# Side-chain edits in a minibinder against a bacterial HAD family hydrolase

The starting design was a 73-residue minibinder that laid an N-terminal loop and two helices against a bacterial HAD family hydrolase. All structures and effects described here came from a structural model and remain plausible predictions, unconfirmed by measurement.

Target sequence: MEHAPQLVVSDIDGTLLNSQDRVIPRLREVIARAVRSGAEVALATGRPHRWIYPVLEQLPVRPVCVTANGAVLYDSGEDKVLRAHELAPETMSDVVAAARGALAAHGGVAVACERVGTSAFDPEDETFVISPGYVHTWAEQGFGVLTEEEVVSEPAVKMILRNDNLTAPQMYGLIAPHVDESKAHVTFSMNEGLIEVAAPGVTKALGVSTLAELHGIEQTRTVAFGDMPNDIEMLRWVGFGVAMGNARDEVKAAADHVTGTNDEGGVAQVLERWF

Starting binder sequence: MRFLTPEEIKKDYQRRLAYYRKNHKNYIRYQRKYKGASEEEIEKIRKRFKKFLKKYKEDYEEELKELKRLYAQ

The two are predicted to dock like this:
């Protein structure tokens, strides 16, 4: 990329943040220079919008952010959800019915939903709702307990299915064949008995392309940084896709450039080319 | 896009602090109502939350110091 980017997008975990969950001083400084020069800076993360403020508090700006892997476009300056891609209640009910049928011999299934709300500060017991059998392992995080019927009764940006007897690959293999792919996308990110369900076609790339359009920024003037497979579409879509040194091999292969690790200030190394 | 003021940074901190306290209160209520948590278990949760808040305040103070340094440039 010969000219300075007009839009800089970074993943959070393993990218913007070092291994101690910090935005290092060198990176804060180059971000400040980019903003002073007129660039837009944004985040693109798997985190829900209600979990990004510990990161935002380390930055001198409040950007528009692509959150929940692209399901939510969130304006942190205004504390406003701009767009959300949600599962319909009927779809979630169908997926739960399919999962319960497939897992009957394995102890059944428990359900949680992430609801978008209107703010990053909506009460957690209104935005993350679980059925009574759902084992919630994140200490000191709030949630609401509803009947399973109530959990899936309102649109959600993510539904989580849990089984304590199976691994995620085993659950996926049993459930995914029975899910209508045109209505729901099933995935997992860990080996424990947890699978995630979201609207189809939701990627960080969708969110980043929407953000570029909102600012009138051409694709050729965008740069993005990432380290995990959920960043690949975004790295391919932007004008200059950068993989972190700590990224997986398939992520590096999809990028235009490989920089240093998050602990080495890899994002700053690239941005210092222009800012 | 513009830089935040120190006043805006403080406002964000106070809003996040209130949010954390509200969610903790709701979590304690859940533990009592749905899990039958003992008073020992509740006290353990409260002690962890107090430690979390102390760390959060320390991080906020360090962050404000770093952002003031950036503004001075």
């Amino acid at each position: 990329m010969e000219h300075a980017p007009q839009l800089v997008v970074s993943d959070i975990d393993g990218t913007l943040l070092n291994s101690q969950d910090r935005v290092i001083p060198r990176l804060r400084e180059v971000i400040a220079r980019a903003v002073r020069s007129g660039a837009e800076v944004a985040l693109a993360t798997g985190r829900p919008h209600r979990w990004i403020y510990p990161v935002l508090e380390q930055l001198p700006v409040r950007p528009v952010c692509v959150t929940a892997n692209g399901a939510v476009l969130y304006d942190s300056g205004e504390d406003k959800v701009l767009r959300a891609h949600e599962l319909a209640p009927e779809t979630m009910s169908d997926v739960v019915a399919a999962a319960r049928g497939a897992l009957a011999a394995h102890g059944g299934v428990a359900v949680a939903c992430e609801r978008v709300g209107t703010s990053a500060f909506d009460p957690e017991d209104e935005t993350f709702v679980i059925s009574p059998g759902y084992v919630h392992t994140w200490a000191e995080q709030g949630f609401g307990v509803l009947t399973e019927e109530e959990v899936v009764s309102e649109p959600a940006v993510k539904m989580i299915l849990r089984n304590d007897n199976l691994t995620a690959p085993q659950m996926y293999g049993l459930i995914a064949p029975h899910v209508d792919e045109s209505k729901a996308h099933v995935t997992f990110s860990m080996n424990e008995g947890l699978i995630e369900v979201a609207a189809p076609g939701v990627t960080k790339a969708l969110g980043v392309s929407t953000l570029a359009e909102l600012h009138g920024i051409e694709q050729t003037r965008t740069v993005a940084f990432g380290d995990m497979p959920n960043d690949i579409e975004m790295l391919r879509w932007v004008g200059f896709g950068v993989a972190m040194g700590n990224a997986r091999d398939e992520v590096k292969a999809a990028a235009d450039h490989v920089t240093g690790t998050n602990d080495e200030g890899g994002v700053a190394q690239v941005l210092e080319r222009w800012f | 896009m513009r830089f935040l003021t120190p006043e805006e940074i403080k406002k964000d901190y106070q809003r996040r602090l209130a949010y954390y306290r509200k969610n903790h209160k709701n979590y304690i209520r859940y533990q009592r109502k749905y899990k039958g948590a003992s008073e020992e278990e509740i006290e353990k949760i409260r002690k962890r939350f107090k430690k979390f808040l102390k760390k959060y305040k320390e991080d906020y103070e360090e962050e404000l110091k770093e952002l003031k340094r950036l503004y001075a440039q």

The binder's loop rested on a largely hydrophobic patch around target V35, P60 and V61. Helix 1 ran from target R62 past F121 and E124 to F143 and V145, while helix 2 returned past target E57, R22 and R28. Each mutant was built on the running best, initially this design, and compared with it. Edits always refer to binder positions.

## The far end of helix 1

The first mutant, Y27N, replaced a tyrosine that only grazed target A139 and Q141. Predicted affinity was about the same, and the edit was left out. The asparagine found no lasting partner, and binder N23 lost its hydrogen bond to the backbone of target E124. The ring apparently contributed little in this setting.

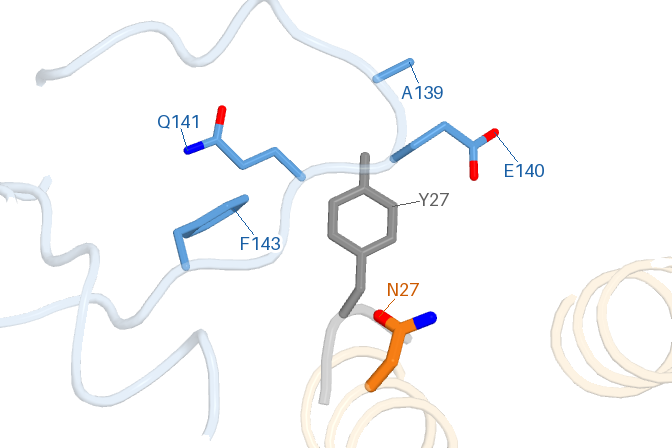
Y27N near target A139, E140, Q141 and F143, with the old side chain gray, the new one orange and target residues blue. Each close-up shows one of several predicted models, with close polar atoms joined by dashes; only those that persist from model to model count as bonds in the text.

Y34F removed the hydroxyl from a tyrosine lying against target V145. By the score, this mutant was level with the start, which remained the running best. The phenylalanine held no steady contact, and binder N23 again lost its bond to the target E124 backbone. Neither the hydroxyl nor constant contact with V145 seemed essential.

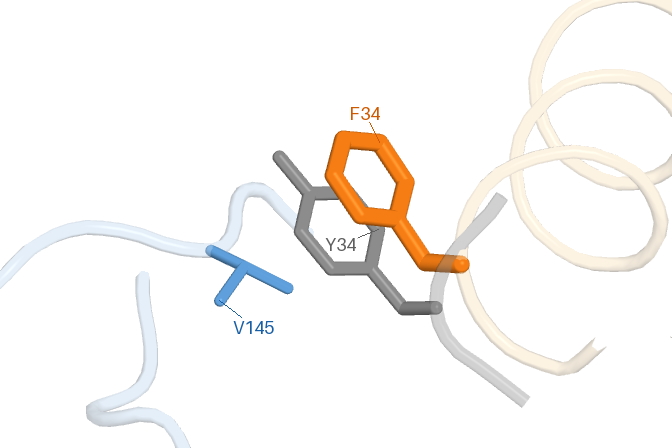
Y34F beside target V145.

## The target's arginines

One mutant combined D12G, D59N and L70E. Binder D12 had formed a salt bridge with target R62, D59 had brushed target R22, and L70 had leaned on target R28 and E29 while its backbone hydrogen-bonded to R36. The combination was predicted to bind more weakly and was dropped. N59 hydrogen-bonded to target R22 and E70 paired with target R28, but G12 merely grazed target E57. Losing the R62 bridge, or placing flexible glycine in a helix, may have outweighed the gains, though the edits were not separated.

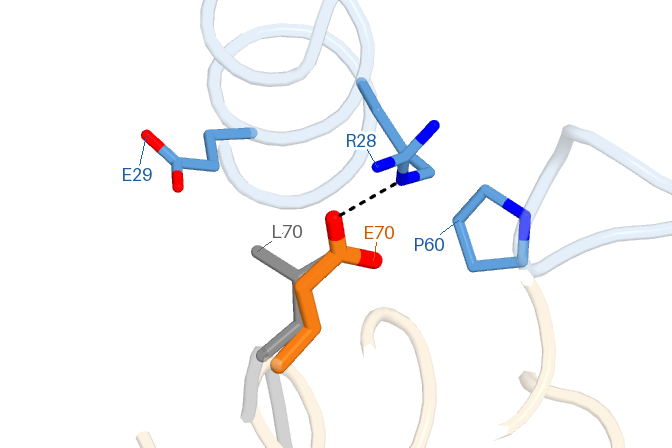
L70E with target R28, E29 and P60.

L70D changed only the helix 2 leucine that lay on target R28 and E29. The model rated it about as likely to bind, so leucine stayed. Both D70 and binder E66 formed salt bridges with target R28, perhaps offsetting the lost packing. That tolerance for an acid suggested that the preceding loss owed more to position 12 or 59.

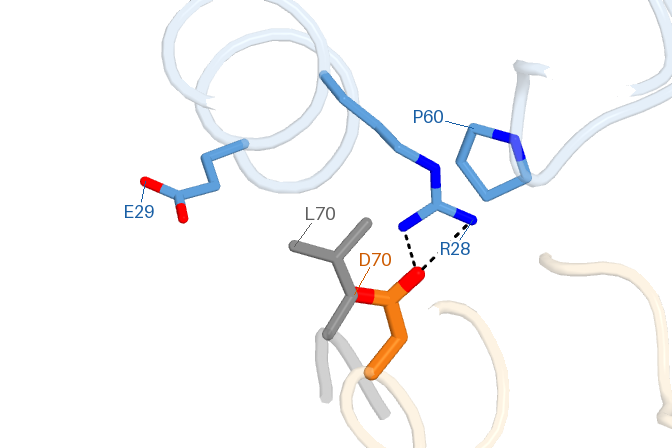
L70D with target R28, E29 and P60.

## The middle of helix 1

Y19K replaced a tyrosine that rested on target F121 and hydrogen-bonded to the backbone of target D122. Predicted affinity rose, and the mutant became the running best. The lysine still lay against F121, but also hydrogen-bonded to the backbone of target A120 and formed a salt bridge with target E124. Lysine probably suited the site because its hydrocarbon stem could pack while its charged tip reached an acid and a backbone carbonyl.

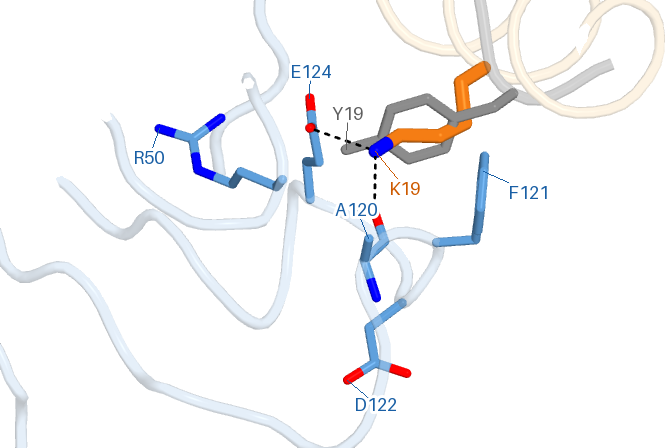
Y19K among target R50, A120, F121, D122 and E124.

One turn away, R16Q replaced an arginine that touched target Y53, P54 and F121 and formed a salt bridge with E57. This mutant was expected to be a stronger binder and was carried forward. The glutamine touched only target P54, while binder D12, Y56 and D59 gained packing on target Y53, E57 and R22, respectively. A smaller, neutral residue may have let both helices settle better, despite making fewer contacts itself.

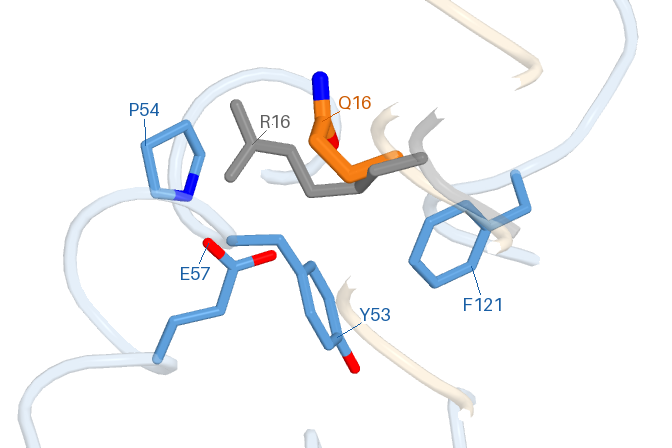
R16Q with target Y53, P54, E57 and F121.

N23Y exchanged an asparagine that hydrogen-bonded to target E124 and the E140 backbone while lying along E140, Q141 and G142. The mutant was inferior by the score, and asparagine was retained. Tyrosine kept the E124 bond and the packing but lost the backbone bond, and binder K19 stopped packing against target E124. The ring was probably a poorer fit where a short amide could link two parts of the target.

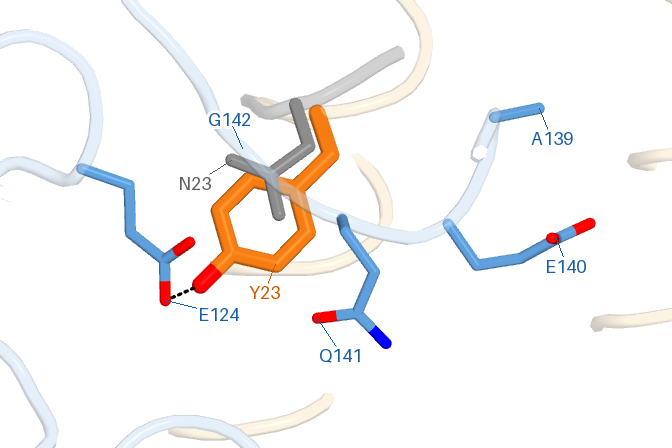
N23Y beside target E124, E140, Q141 and G142.

## Helix 2 and the N-terminal loop

E63D shortened a glutamate that formed salt bridges with target R22 and R28 and packed against R22 and Q58. It was predicted to bind more tightly and joined the running best. Aspartate gave up that packing but preserved both bridges, and binder R69 gained one with target E29. The shorter acid may have held the arginines with less flexibility to lose on binding.

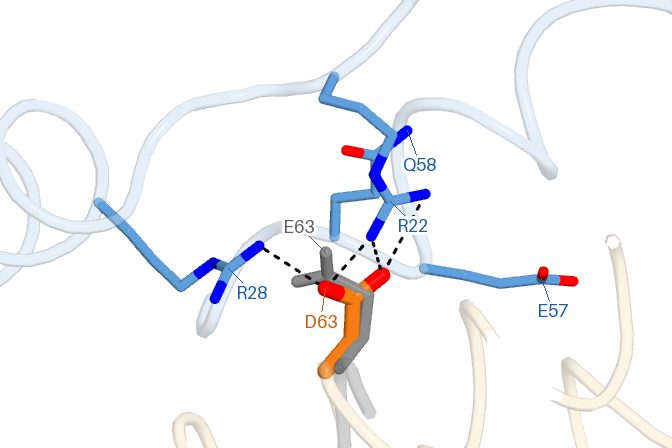
E63D with target R22, R28, E57 and Q58.

Near the C terminus, Y71N replaced a tyrosine in faint contact with target R36. Predicted affinity hardly moved, and the running best stood. The asparagine touched R36 just as lightly, suggesting that this position carried little of the interface.

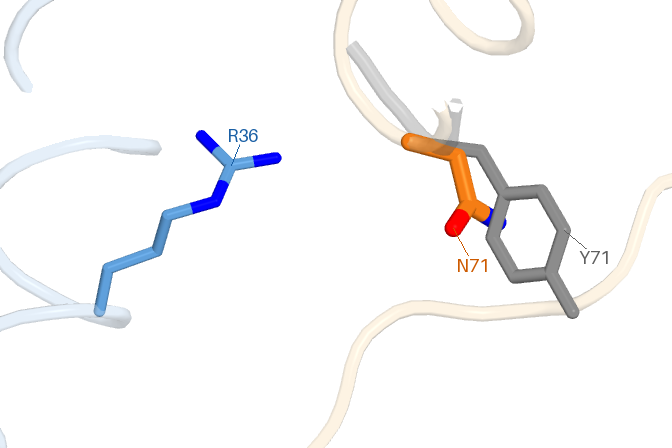
Y71N near target R36.

In the loop, F3L replaced a phenylalanine nestled among target A32, V35, R36 and P60. The mutant was expected to bind about equally well and was not kept. Leucine reached the same residues, with some contacts gained along the loop and others lost on helix 2. The patch seemed to accept hydrophobic bulk with or without a ring.

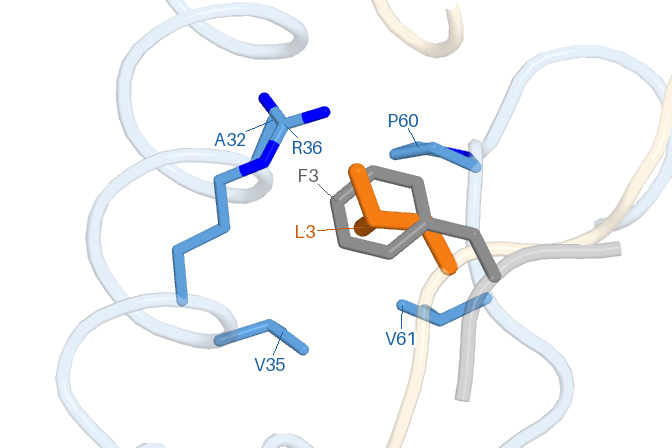
F3L among target A32, V35, R36, P60 and V61.

Y71F took the hydroxyl off the tyrosine that skimmed target R36. The score did not distinguish it from the running best, which was retained. Phenylalanine settled against target P60, and the binder's loop gained packing on target P60 and V61. These added contacts did not explain the flat outcome.

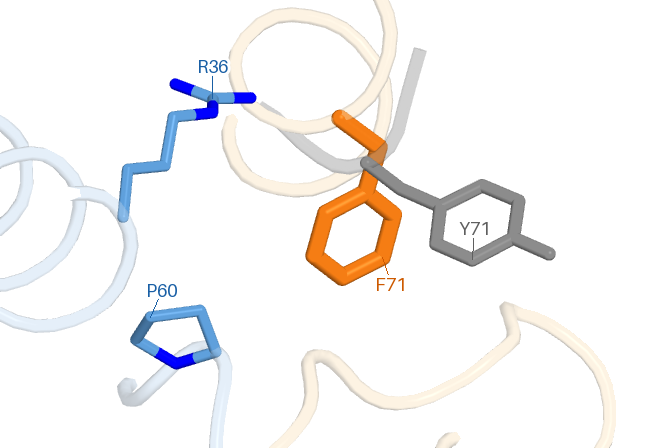
Y71F with target R36 and P60.

## The tip of helix 1

K35N replaced a lysine that had no regular partner on the target. By the model, binding was about as likely as before, and the edit was set aside. Asparagine also made no lasting contact, although binder E66 gained contacts with target P25 and R28. Position 35 probably lay outside the working interface.

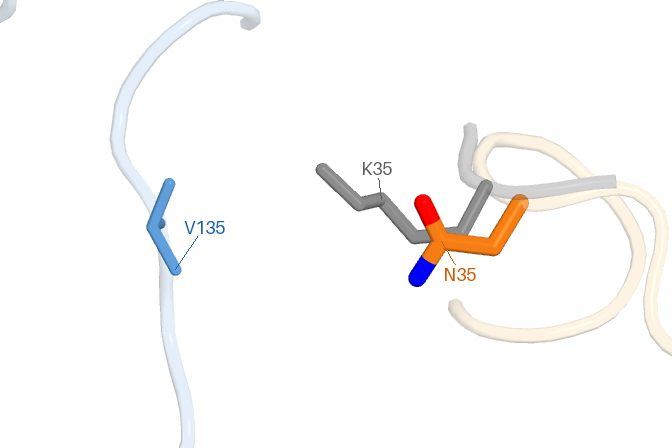
K35N near target V135.

Y34L put leucine in place of the tyrosine resting on target V145. Predicted affinity fell sharply, and the edit was rejected. The model could not place this binder with confidence, so its contacts could not be read. Since phenylalanine had been tolerated in the starting design, an aromatic ring seemed important here, possibly for the shape of the helix tip as much as for touching the target.

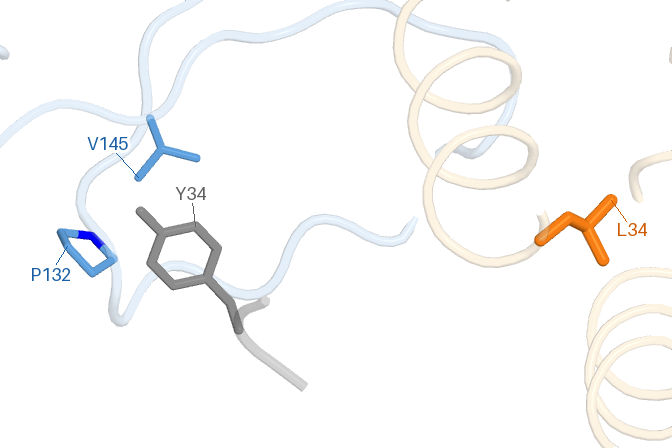
Y34L laid onto the earlier design's pose, with target P132 and V145.

K35R exchanged the unengaged lysine for another positive residue. The mutant was comparable by the score, so lysine remained. Arginine reached just far enough to brush target V135, apparently too lightly to matter.

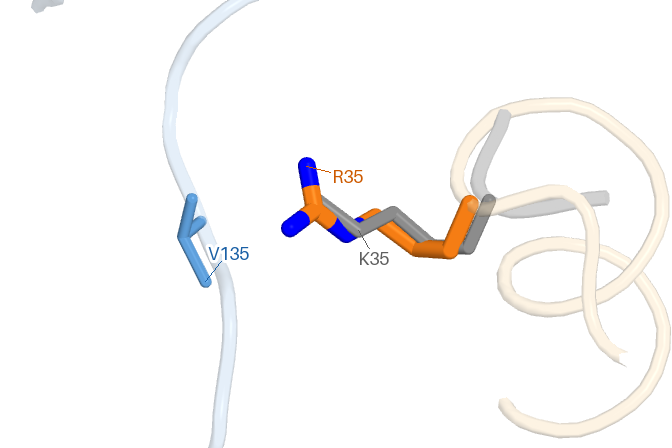
K35R near target V135.

## From the loop along helix 1

L4I, I9L and Y71N were made together. Binder L4 had shared a backbone hydrogen bond with target P60 and packed against V61 and R62. Binder I9 had grazed target E57 and R62, and Y71 had grazed target R36. The mutant was superior by the score, and all three edits were carried forward.

I4 kept the old contacts and added packing on target P60, L9 lay against target E57, and N71 stayed peripheral. Binder E62 gained a salt bridge with target R22, while binder L67 lost some packing. Because Y71N alone had been neutral, a better fit at position 4 or 9 seemed the likelier cause, but neither edit was isolated.

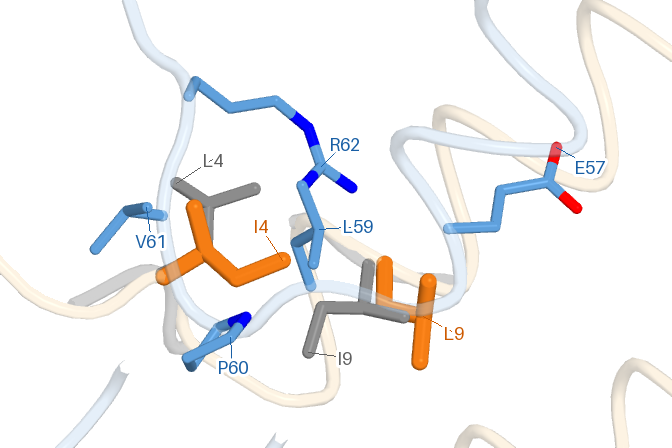
L4I and I9L with target E57, L59, P60, V61 and R62.

K22W replaced a lysine in glancing contact with target P123. Predicted binding was essentially unchanged, and the edit was not adopted. Tryptophan lay against target D125, where a large hydrophobic ring probably had little to gain from a charged partner.

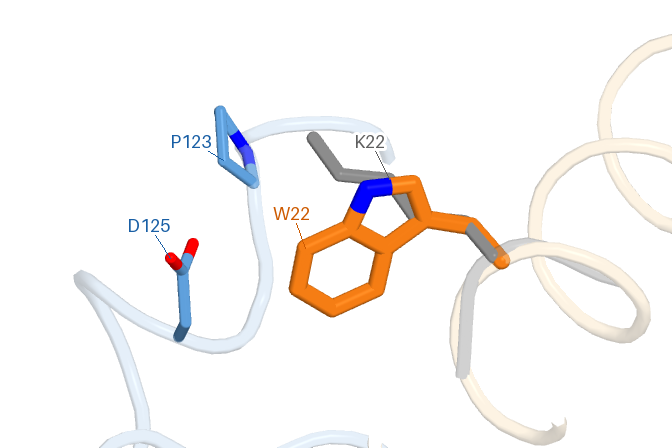
K22W with target P123 and D125.

Another mutant joined L9W, N23S and Y30V. Binder L9 had rested on target E57, and N23 had linked target E124 to the E140–G142 loop. Binder Y30 had covered target F143 and V145 and hydrogen-bonded to the Y134 backbone. The model judged this mutant less likely to bind, and it was discarded. W9 added a hydrogen bond to the target E57 backbone, but S23 kept only its bond to target E124, and V30 touched only target F143. The shorter side chains plausibly cost more than tryptophan added, though no single edit could be blamed.

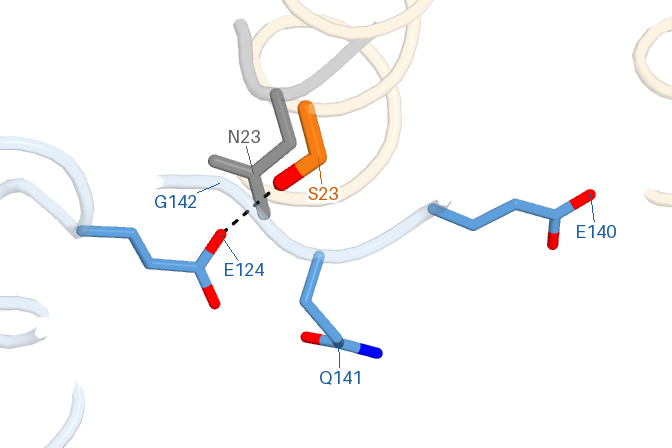
N23S with target E124, E140, Q141 and G142.

## The whole interface

The best design overall carried L4I, I9L, R16Q, Y19K, E63D and Y71N, and was predicted to bind far more tightly than the start, with a confidently modelled interface.

Final binder sequence: MRFITPEELKKDYQRQLAKYRKNHKNYIRYQRKYKGASEEEIEKIRKRFKKFLKKYKEDYEEDLKELKRLNAQ

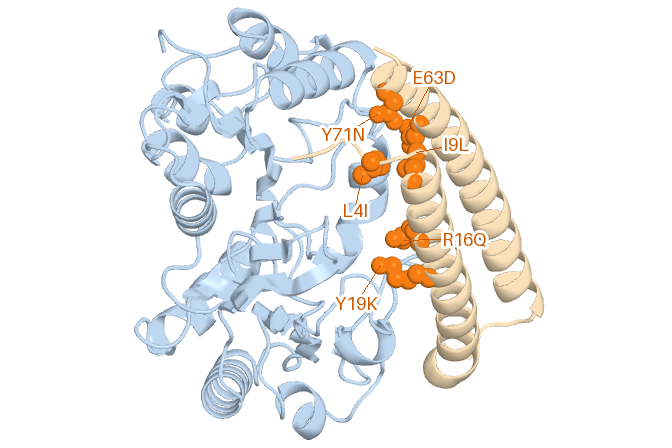
The final complex, with the target pale blue, the binder pale orange and side chains that differ from the start as orange spheres.

In the binder's loop, the predictions favored hydrophobic side chains on the patch around target V35 and P60: phenylalanine or leucine at 3, and a branched residue at 4 with its backbone bonded to P60. On helix 2, they favored acids facing target R22 and R28, particularly aspartate over glutamate at 63.

Along helix 1, they favored glutamine over arginine at 16, lysine at 19 to reach target E124, and asparagine at 23 to link E124 with the target's E140 loop. Position 34 appeared to need an aromatic ring. Leucine at 9, aspartate at 12 opposite target R62 and tyrosine at 30 over target F143 and V145 were supported only by contacts and combined edits.

The predictions argued most strongly against leucine at 34, and also against tyrosine at 23 and the combinations that put glycine at 12 or shortened 23 and 30. The single edits tried at binder positions 22, 27, 35, 70 and 71 made little difference, even when they added contacts.